The target is a DUF465 domain-containing protein from Acidobacteriota. Its binding site is a helical surface where charged and polar side chains lie beside a small hydrophobic patch.

Target sequence: MPESANGPDSGFRPLDKHAMDMSTADPVRDELLRTSQQFRDLVNQHAEHEKRLSELQHLSFPSDEEQNEETVLKRQKLAIKDEIYAMMHHAQAGH

Starting nanobody (VHH): QVQLVESGGGSVQAGGSLRLSCAASGYTSSTFAMAWFRQAPGKGDERVAVIYRQSGGTNYADSVKGRFTISQDNAKNTVYLQMNSLKPEDTALYYCASIRPTLGVIEIDNWGQGTQVTVSS

This is the structural model for those sequences.
Amino acid sequence: MPESANGPDSGFRPLDKHAMDMSTADPVRDELLRTSQQFRDLVNQHAEHEKRLSELQHLSFPSDEEQNEETVLKRQKLAIKDEIYAMMHHAQAGH
Amino acid sequence: QVQLVESGGGSVQAGGSLRLSCAASGYTSSTFAMAWFRQAPGKGDERVAVIYRQSGGTNYADSVKGRFTISQDNAKNTVYLQMNSLKPEDTALYYCASIRPTLGVIEIDNWGQGTQVTVSS
Repeated sequence: MPESANGPDSGFRPLDKHAMDMSTADPVRDELLRTSQQFRDLVNQHAEHEKRLSELQHLSFPSDEEQNEETVLKRQKLAIKDEIYAMMHHAQAGH
Repeated sequence: QVQLVESGGGSVQAGGSLRLSCAASGYTSSTFAMAWFRQAPGKGDERVAVIYRQSGGTNYADSVKGRFTISQDNAKNTVYLQMNSLKPEDTALYYCASIRPTLGVIEIDNWGQGTQVTVSS
């Protein structure tokens, strides 16, 4: 009887408010990190995009090239995130 | 365009260690990651390790995990591959590559000519 506790969660649940250790609460992600080189690449690529976007978004007067780079990286980051979730959904469904 | 020069290859007995270096020039903000690849005789290329430039994240092929370590020195624009517990199966031409950001696919922007590593039993 795994008590999912209460209630079903919506996709916006703010996990980790006072939770203890939270990122480990997703065993599908943890298993994919351990076993899939492709998944590890996607997670690393997402983190790298996040760091570069943070730099670009702090510029006061970005050049045309920097504005274009920001636009491209935002699209790539979204696509990377979609692929991460697709792999997790596939692994979770067990099909 | 990034130009890449590898060094540090050579011959070593099984169980030994080598450290490869990859000096990059023309390094640009578009370089996303640096990787080491190897090509053994009669085999296709294998990506051995990758390091992401800004986050420092790494990823290794299963065949080398625990034995090889990729690292970078951004002040020198240099990437290293420390290879420990070498086995004859590690014999290959090792080359480094710069990688552009591409969704889910590694797209090599440029690569070096390589440095030979030979591990005798």

All structures here are computed, and changes in binding are judged from the predicted interface, with nothing measured at the bench. Residues are numbered sequentially along each chain, not by an antibody scheme.

At the start, the binder's CDR2 loop makes most of the contacts, including several hydrogen bonds to target Glu48. Binder Arg47, in the framework, forms a salt bridge with target Asp41. CDR1 lies against target Gln45, Glu48 and His49, while CDR3 reaches target Ala79 and Ile80. This design is the first baseline, meaning the best so far, on which each round is built.

Round 1 makes the replacements S29P in CDR1 and G57F in CDR2. Binder Ser29 only grazes target Arg52, as Gly57 does target Asn44. Computed binding drops steeply, and the nanobody has no reliable placement. Proline may strain its loop or the phenyl ring may be too bulky, but the two effects cannot be separated.

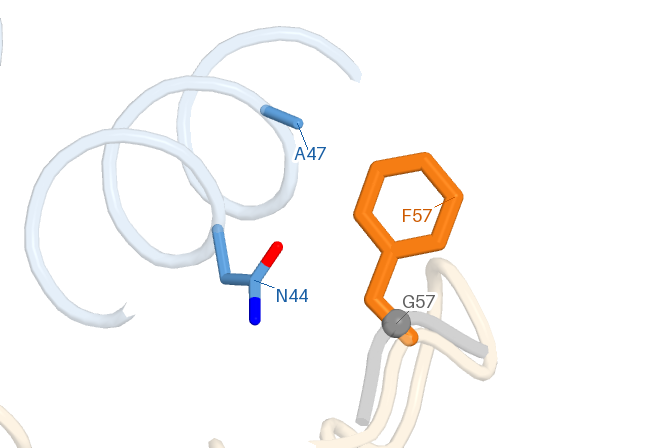
G57F near target Asn44 and Ala47, with the old side chain gray, the new one orange and target residues blue, as in all close-ups. In every panel, a dashed line is a polar contact in that particular model; the description keeps to bonds found in a majority of the models.

Round 2 pairs F32I with N59R. Binder Phe32, in CDR1, rests on target Gln45, Glu48 and His49, and Asn59, in CDR2, hydrogen-bonds to target Gln37, Arg40 and Asp41. The pair ranks far worse, with no dependable pose. Plausibly the new arginine is repelled by target Arg40, or isoleucine covers too little of the helix.

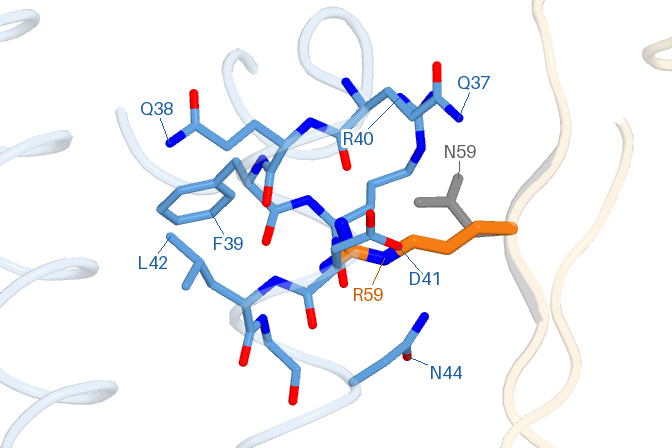
N59R overlaid on the baseline pose, beside target residues Gln37 through Asn44.

Round 3 tries Q54Y alone. Binder Gln54, in CDR2, lies against target Glu48 and bonds to it through the backbone. Predicted binding is improved, and the variant becomes the baseline. Tyrosine keeps both contacts and extends to target Lys51 and Arg52, probably because a broad aromatic face suits their long, positively charged side chains.

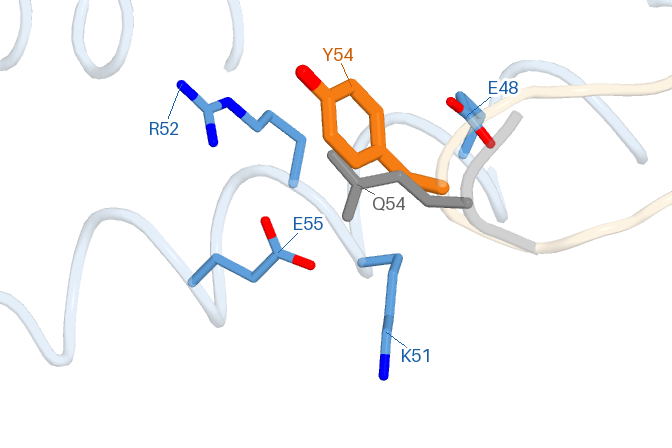
Q54Y with target Glu48, Lys51, Arg52 and Glu55.

Round 4 changes CDR3 with T102G and I106L. Binder Thr102 just brushes target Gln45, and Ile106 sits against target Asp41. The variant comes out ahead in the prediction, so both replacements are kept. Gly102 lightly touches target Gln45, His49, Gln76 and Ile80, and Leu106 skims Gln45. Elsewhere, binder Pro101 gains contact with target Leu73, and binder Ser29 and Phe32 reach target Arg52. Glycine may let the loop settle closer, though neither replacement is tested alone.

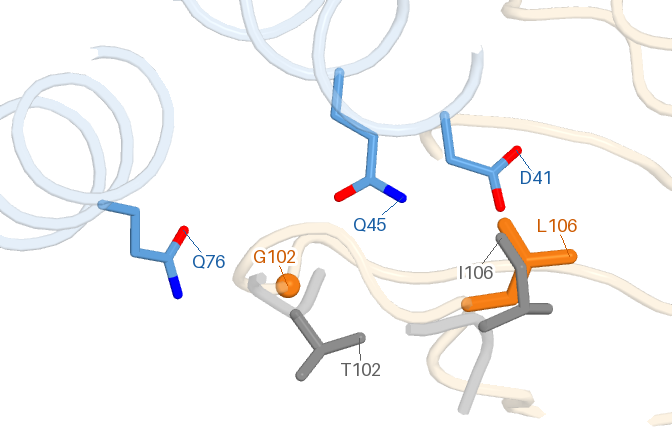
T102G and I106L with target Asp41, Gln45 and Gln76.

Round 5 combines F32Y and G57I. Binder Phe32 now contacts target Glu48, His49, Arg52 and Leu73, while Gly57 hardly reaches target Asn44. Computed binding goes up, and both enter the baseline. Tyr32 gives up target His49 but hydrogen-bonds to target Glu69, and Ile57 rests on Asn44. Either gain may outweigh the few contacts lost, which include the bond from binder Ser29 to target Arg52.

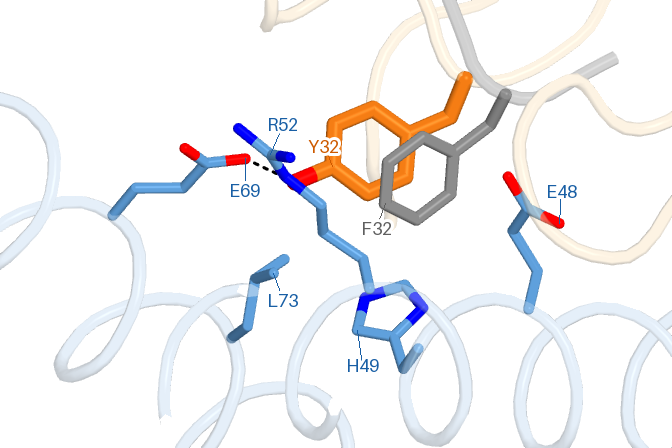
F32Y among target Glu48, His49, Arg52, Glu69 and Leu73.

Round 6 introduces Y54K and L106E. Binder Tyr54 spans target Glu48, Lys51 and Arg52, and Leu106 faintly touches target Asp41 and Gln45. The change is predicted to be very harmful, leaving no trustworthy pose. Repulsion is a reasonable guess, since lysine would face target Lys51 and Arg52, and glutamate would approach Asp41.

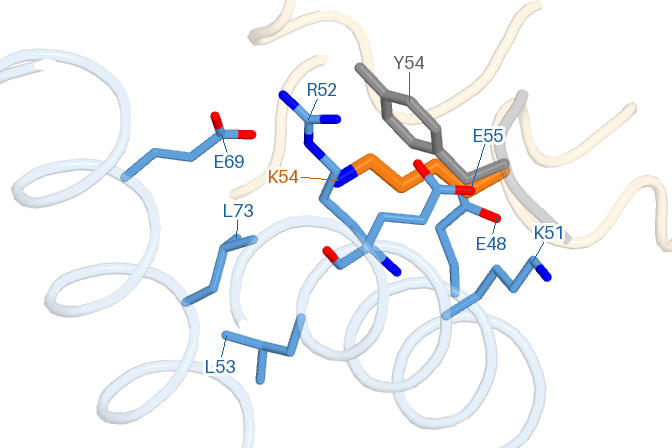
Y54K overlaid on the baseline pose, near target Glu48, Lys51, Arg52 and Glu55.

Round 7 makes I57H, G102L and G104Y. Binder Ile57 leans on target Asn44, Gly102 lies lightly against target Gln45, His49, Gln76 and Ile80, and the Gly104 backbone bonds to Gln45. The variant ranks far below the baseline. In a shifted pose, His57 still meets Asn44, Leu102 has no consistent partner, and Tyr104 contacts target Ala79 without the bond to Gln45. The shift suggests that CDR3 lacks room for one or both larger side chains.

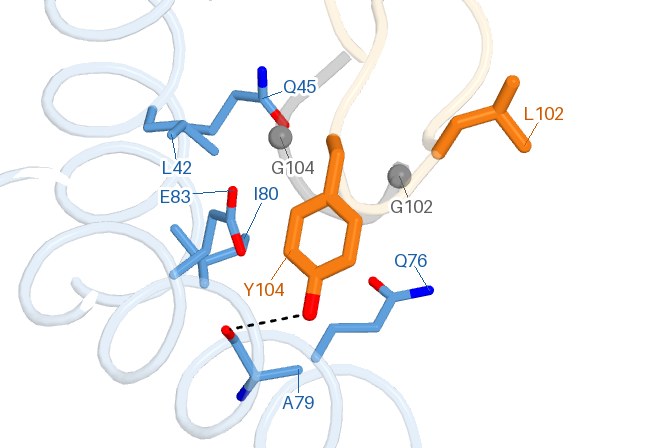
G104Y and G102L with target Leu42, Gln45, Gln76, Ala79, Ile80 and Glu83.

Round 8 tests Y54I, putting a branched aliphatic side chain where the ring covers target Glu48, Lys51 and Arg52. Predicted binding is reduced. Ile54 keeps the backbone bond to Glu48 and touches target Lys51, Arg52 and Glu55, but no longer lies against Glu48. Binder Tyr32 also trades target Arg52, Glu69 and Leu73 for Gln45 and His49. Hydrophobicity alone apparently does not substitute for the ring.

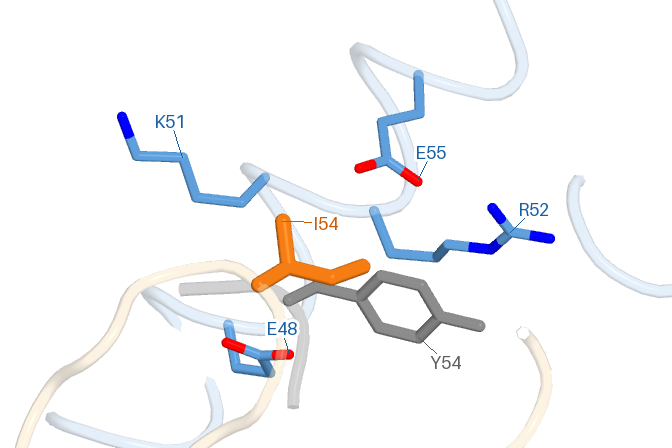
Y54I beside target Glu48, Lys51, Arg52 and Glu55.

Round 9 makes L103G, removing a CDR3 side chain that currently rests on target Gln76. Predicted binding is essentially unchanged, and the baseline keeps its leucine. Gly103 only skims target Gln76, Ala79 and Ile80, and binder Arg47 loses contact with target Gln37. The leucine seems to contribute little.

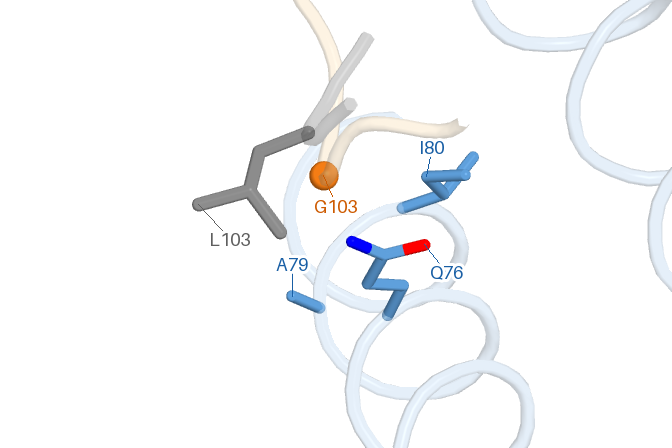
L103G with target Gln76, Ala79 and Ile80.

Round 10 brings Y52S and Y54S to CDR2. Binder Tyr52 lies along target Asn44, Gln45 and Glu48, and Tyr54 continues across target Glu48, Lys51 and Arg52. Computed binding goes down sharply, and no clear pose emerges. Two serines are probably too small to cover this stretch of helix.

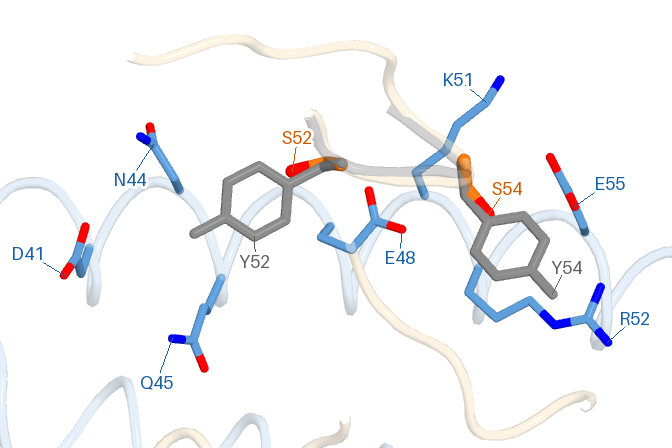
Y52S and Y54S overlaid on the baseline pose, along target Asn44, Gln45, Glu48, Lys51 and Arg52.

Round 11 tries S55G with G102S. Binder Ser55 bonds to target Glu48 through both backbone and hydroxyl and touches target Lys51, while Gly102 grazes target Gln45, His49, Gln76 and Ile80. The variant comes out far behind in the prediction and cannot be placed reliably. The missing hydroxyl could be responsible, as could crowding in CDR3.

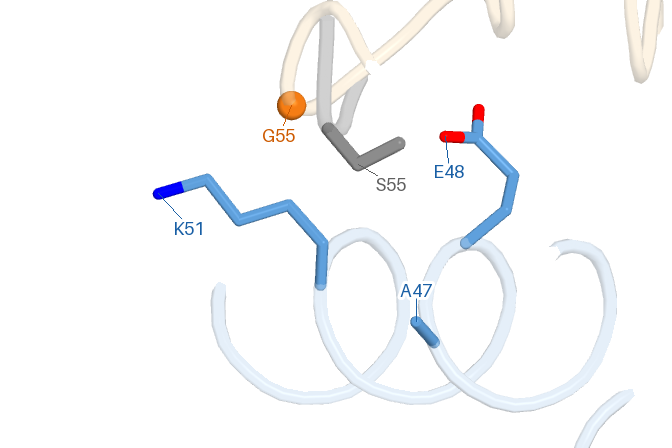
S55G overlaid on the baseline pose, with target Ala47, Glu48 and Lys51.

Round 12 combines T31I, L103G and D109A. Binder Thr31 in CDR1 and Asp109 in CDR3 have no lasting contact with the target, and Leu103 rests on target Gln76. The variant ranks better, and all three replacements carry forward. Ile31 and Ala109 also lack steady partners, and Gly103 makes only light contact. Binder Pro101 gains a backbone bond to Gln76 and Leu106 settles against target Asp41, while Tyr32 leaves target Glu48. Since L103G alone is neutral, the other replacements or the combination presumably act indirectly; their own contacts do not explain the gain.

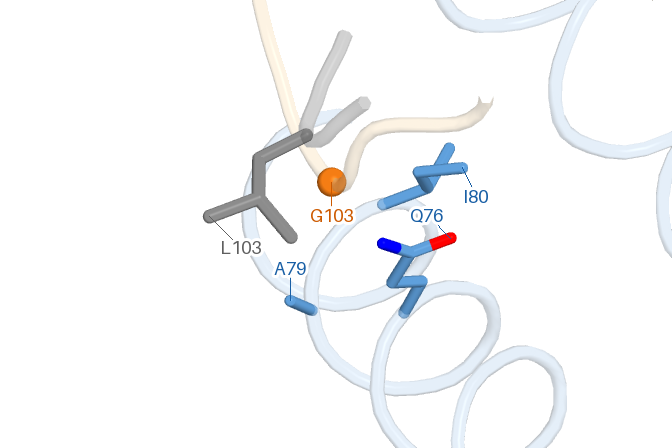
L103G facing target Gln76, Ala79 and Ile80.

Round 13 makes Y52R and G103F. Binder Tyr52 covers target Asn44, Gln45 and Glu48, and Gly103 brushes target Gln76, Ala79 and Ile80. Predicted binding is greatly reduced, with the pose left uncertain. Despite the acidic residues nearby, flexible arginine may be a poor substitute for a flat ring, and phenylalanine may also disturb CDR3.

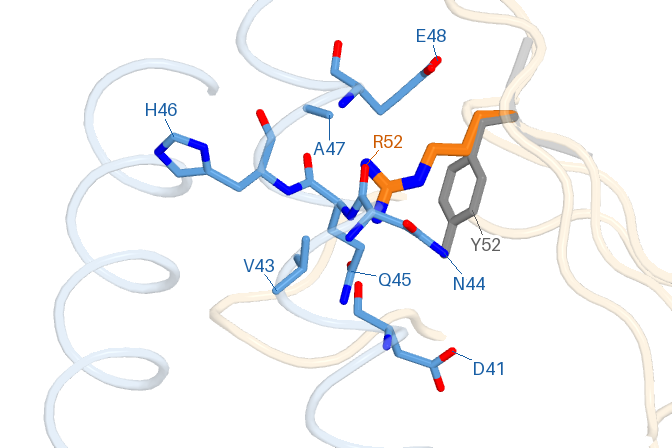
Y52R overlaid on the baseline pose, near target Asp41, Asn44, Gln45 and Glu48.

Round 14 joins Y52R with S55G and G103A. Binder Tyr52 and Ser55 both engage target Glu48, and Gly103 sits at the edge of target Gln76, Ala79 and Ile80. This set ranks far worse and yields no convincing complex. With only a methyl group added at binder position 103, suspicion falls mainly on the CDR2 replacements, though neither is isolated.

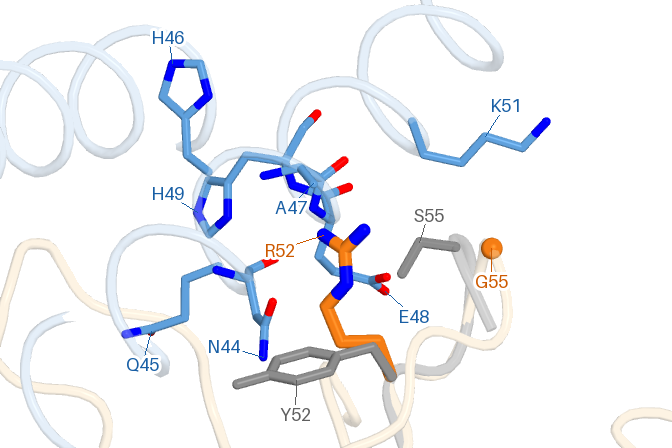
Y52R and S55G overlaid on the baseline pose, with target Asn44 through His49 and Lys51.

Round 15 pairs Y52K with P101Y. Binder Tyr52 contacts target Asn44, Gln45 and Glu48, while Pro101 lies on target Leu73 and bonds through its backbone to target Gln76. Computed binding falls a long way, and there is no settled pose to inspect. Lysine probably cannot reproduce the ring's packing, and exchanging rigid proline for tyrosine may reshape CDR3.

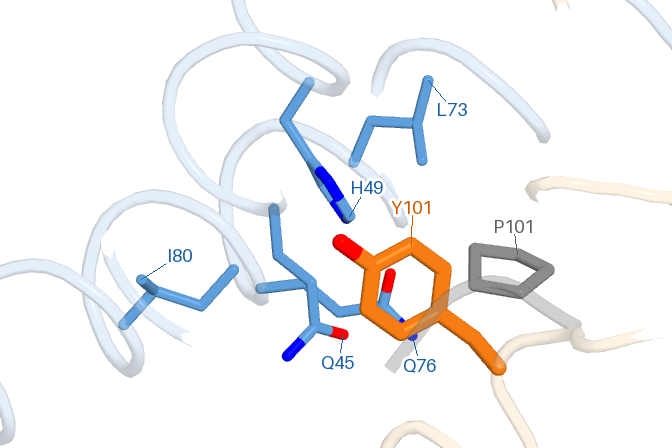
P101Y overlaid on the baseline pose, among target Gln45, His49, Leu73, Gln76 and Ile80.

Round 16 tests Y52F and I57P. Both binder residues touch target Asn44, and Tyr52 also meets target Gln45 and Glu48. The prediction puts the pair far behind. Phe52 and Pro57 retain those contacts, but binder Asn59 loses its hydrogen bond to target Gln37, and Ser55 its packing against Glu48. These modest changes hardly explain so large a drop. Proline may distort CDR2, or the tyrosine hydroxyl may matter.

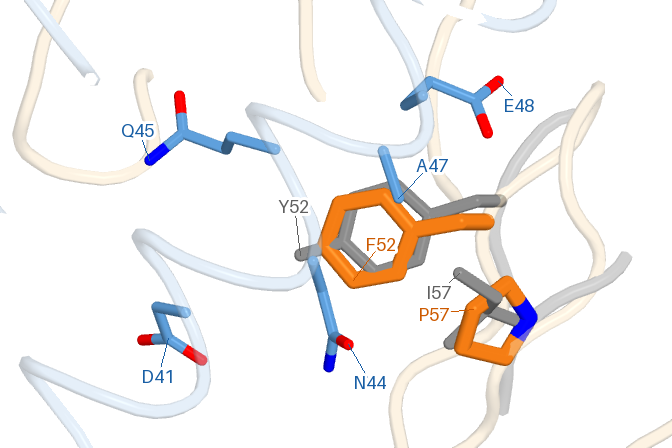
Y52F and I57P with target Asp41, Asn44, Gln45, Ala47 and Glu48.

Round 17 makes Y54N alone, exchanging the ring over target Glu48, Lys51 and Arg52 for a short amide. The replacement is predicted to be harmful. Asn54 keeps these partners and even adds a hydrogen bond to Glu48, yet binder Tyr32 again leaves target Arg52, Glu69 and Leu73. Together with round 8, this suggests that Tyr54 helps hold the neighbouring CDR1 contacts in place.

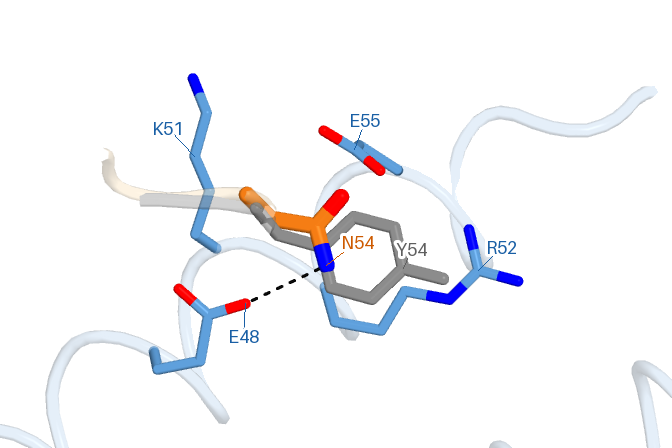
Y54N with target Glu48, Lys51, Arg52 and Glu55.

Round 18 introduces Y32R and Y54D. Binder Tyr32 touches target Arg52 and Leu73 and bonds to target Glu69, while Tyr54 covers target Glu48, Lys51 and Arg52. Computed binding goes far down. Arg32 forms a salt bridge with Glu48 but sits near the positive Arg52, and Asp54 lies close to target Glu48 and Glu55. Binder Arg53 also loses its backbone bond to Glu48. Repulsion between like charges probably outweighs the new bridge.

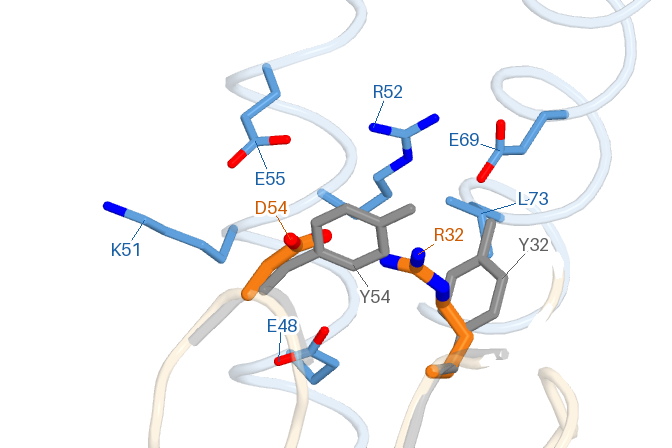
Y54D and Y32R among target Glu48, Lys51, Arg52, Glu55, Glu69 and Leu73.

Round 19 combines Y54E with V105Y. Binder Tyr54 lies across target Glu48, Lys51 and Arg52, and Val105, in CDR3, scarcely reaches target Gln45. The variant ranks much worse. Tyr105 makes a backbone bond to Gln45, but Glu54 loses Lys51 and Arg52 and ends up near the negative target Glu55. Binder Tyr32 once more slips off target Arg52, Glu69 and Leu73. The pattern points to the missing ring and added charge, although V105Y may contribute.

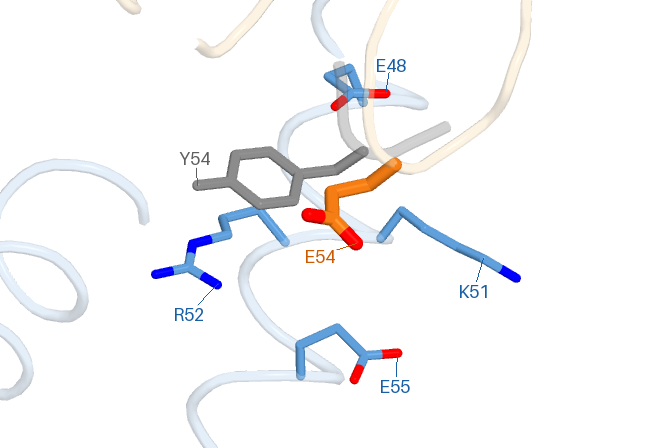
Y54E near target Glu48, Lys51, Arg52 and Glu55.

The best design overall is the baseline from round 12, carrying T31I, F32Y, Q54Y, G57I, T102G, L103G, I106L and D109A. It ranks far better than the starting nanobody, and its interface is predicted with confidence.

Final sequence: QVQLVESGGGSVQAGGSLRLSCAASGYTSSIYAMAWFRQAPGKGDERVAVIYRYSGITNYADSVKGRFTISQDNAKNTVYLQMNSLKPEDTALYYCASIRPGGGVLEIANWGQGTQVTVSS

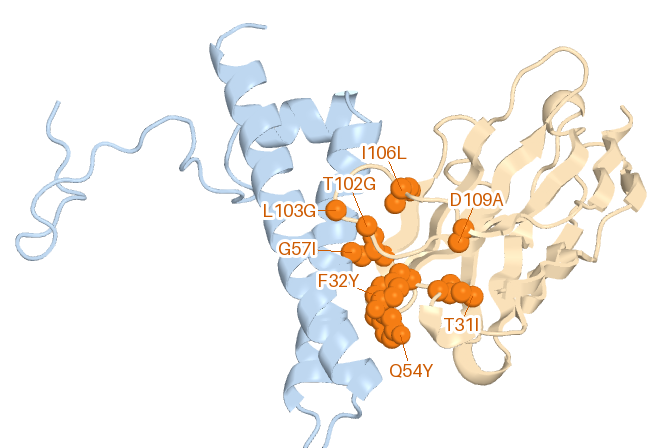
The whole final complex, with the target pale blue, the binder pale orange and side chains that differ from the start as orange spheres.

The predictions favor a binder whose CDR2 surrounds target Glu48 with hydrogen bonds, from the backbone at positions 53 to 55 and from the Ser55 hydroxyl, and lays tyrosines along the helix. Binder Tyr54 has the clearest support, outranking glutamine, isoleucine and asparagine in single replacements. Binder Tyr52 covers target Asn44, Gln45 and Glu48, and every variant without it ranks far worse, though each carries other changes too.

Around this core, the favored design has Tyr32 reaching target Arg52, Glu69 and Leu73, Ile57 on target Asn44, Arg47 paired with target Asp41, and Asn59 bonded to target Gln37. Its CDR3 uses Pro101 against target Leu73 and Gln76, glycines at 102 and 104 near target Gln45, and Leu106 against Asp41 and Gln45. Binder position 103 needs no side chain.

On evidence that comes mostly from combined replacements, the predictions argue against charged residues at binder positions 52 and 54, bulk at 102 and 104, and proline or aromatic rings at 57. Acidic and basic residues lie so close together on this target that a new charge easily meets its own kind, and the preferred side chains are largely neutral ones that lie across both.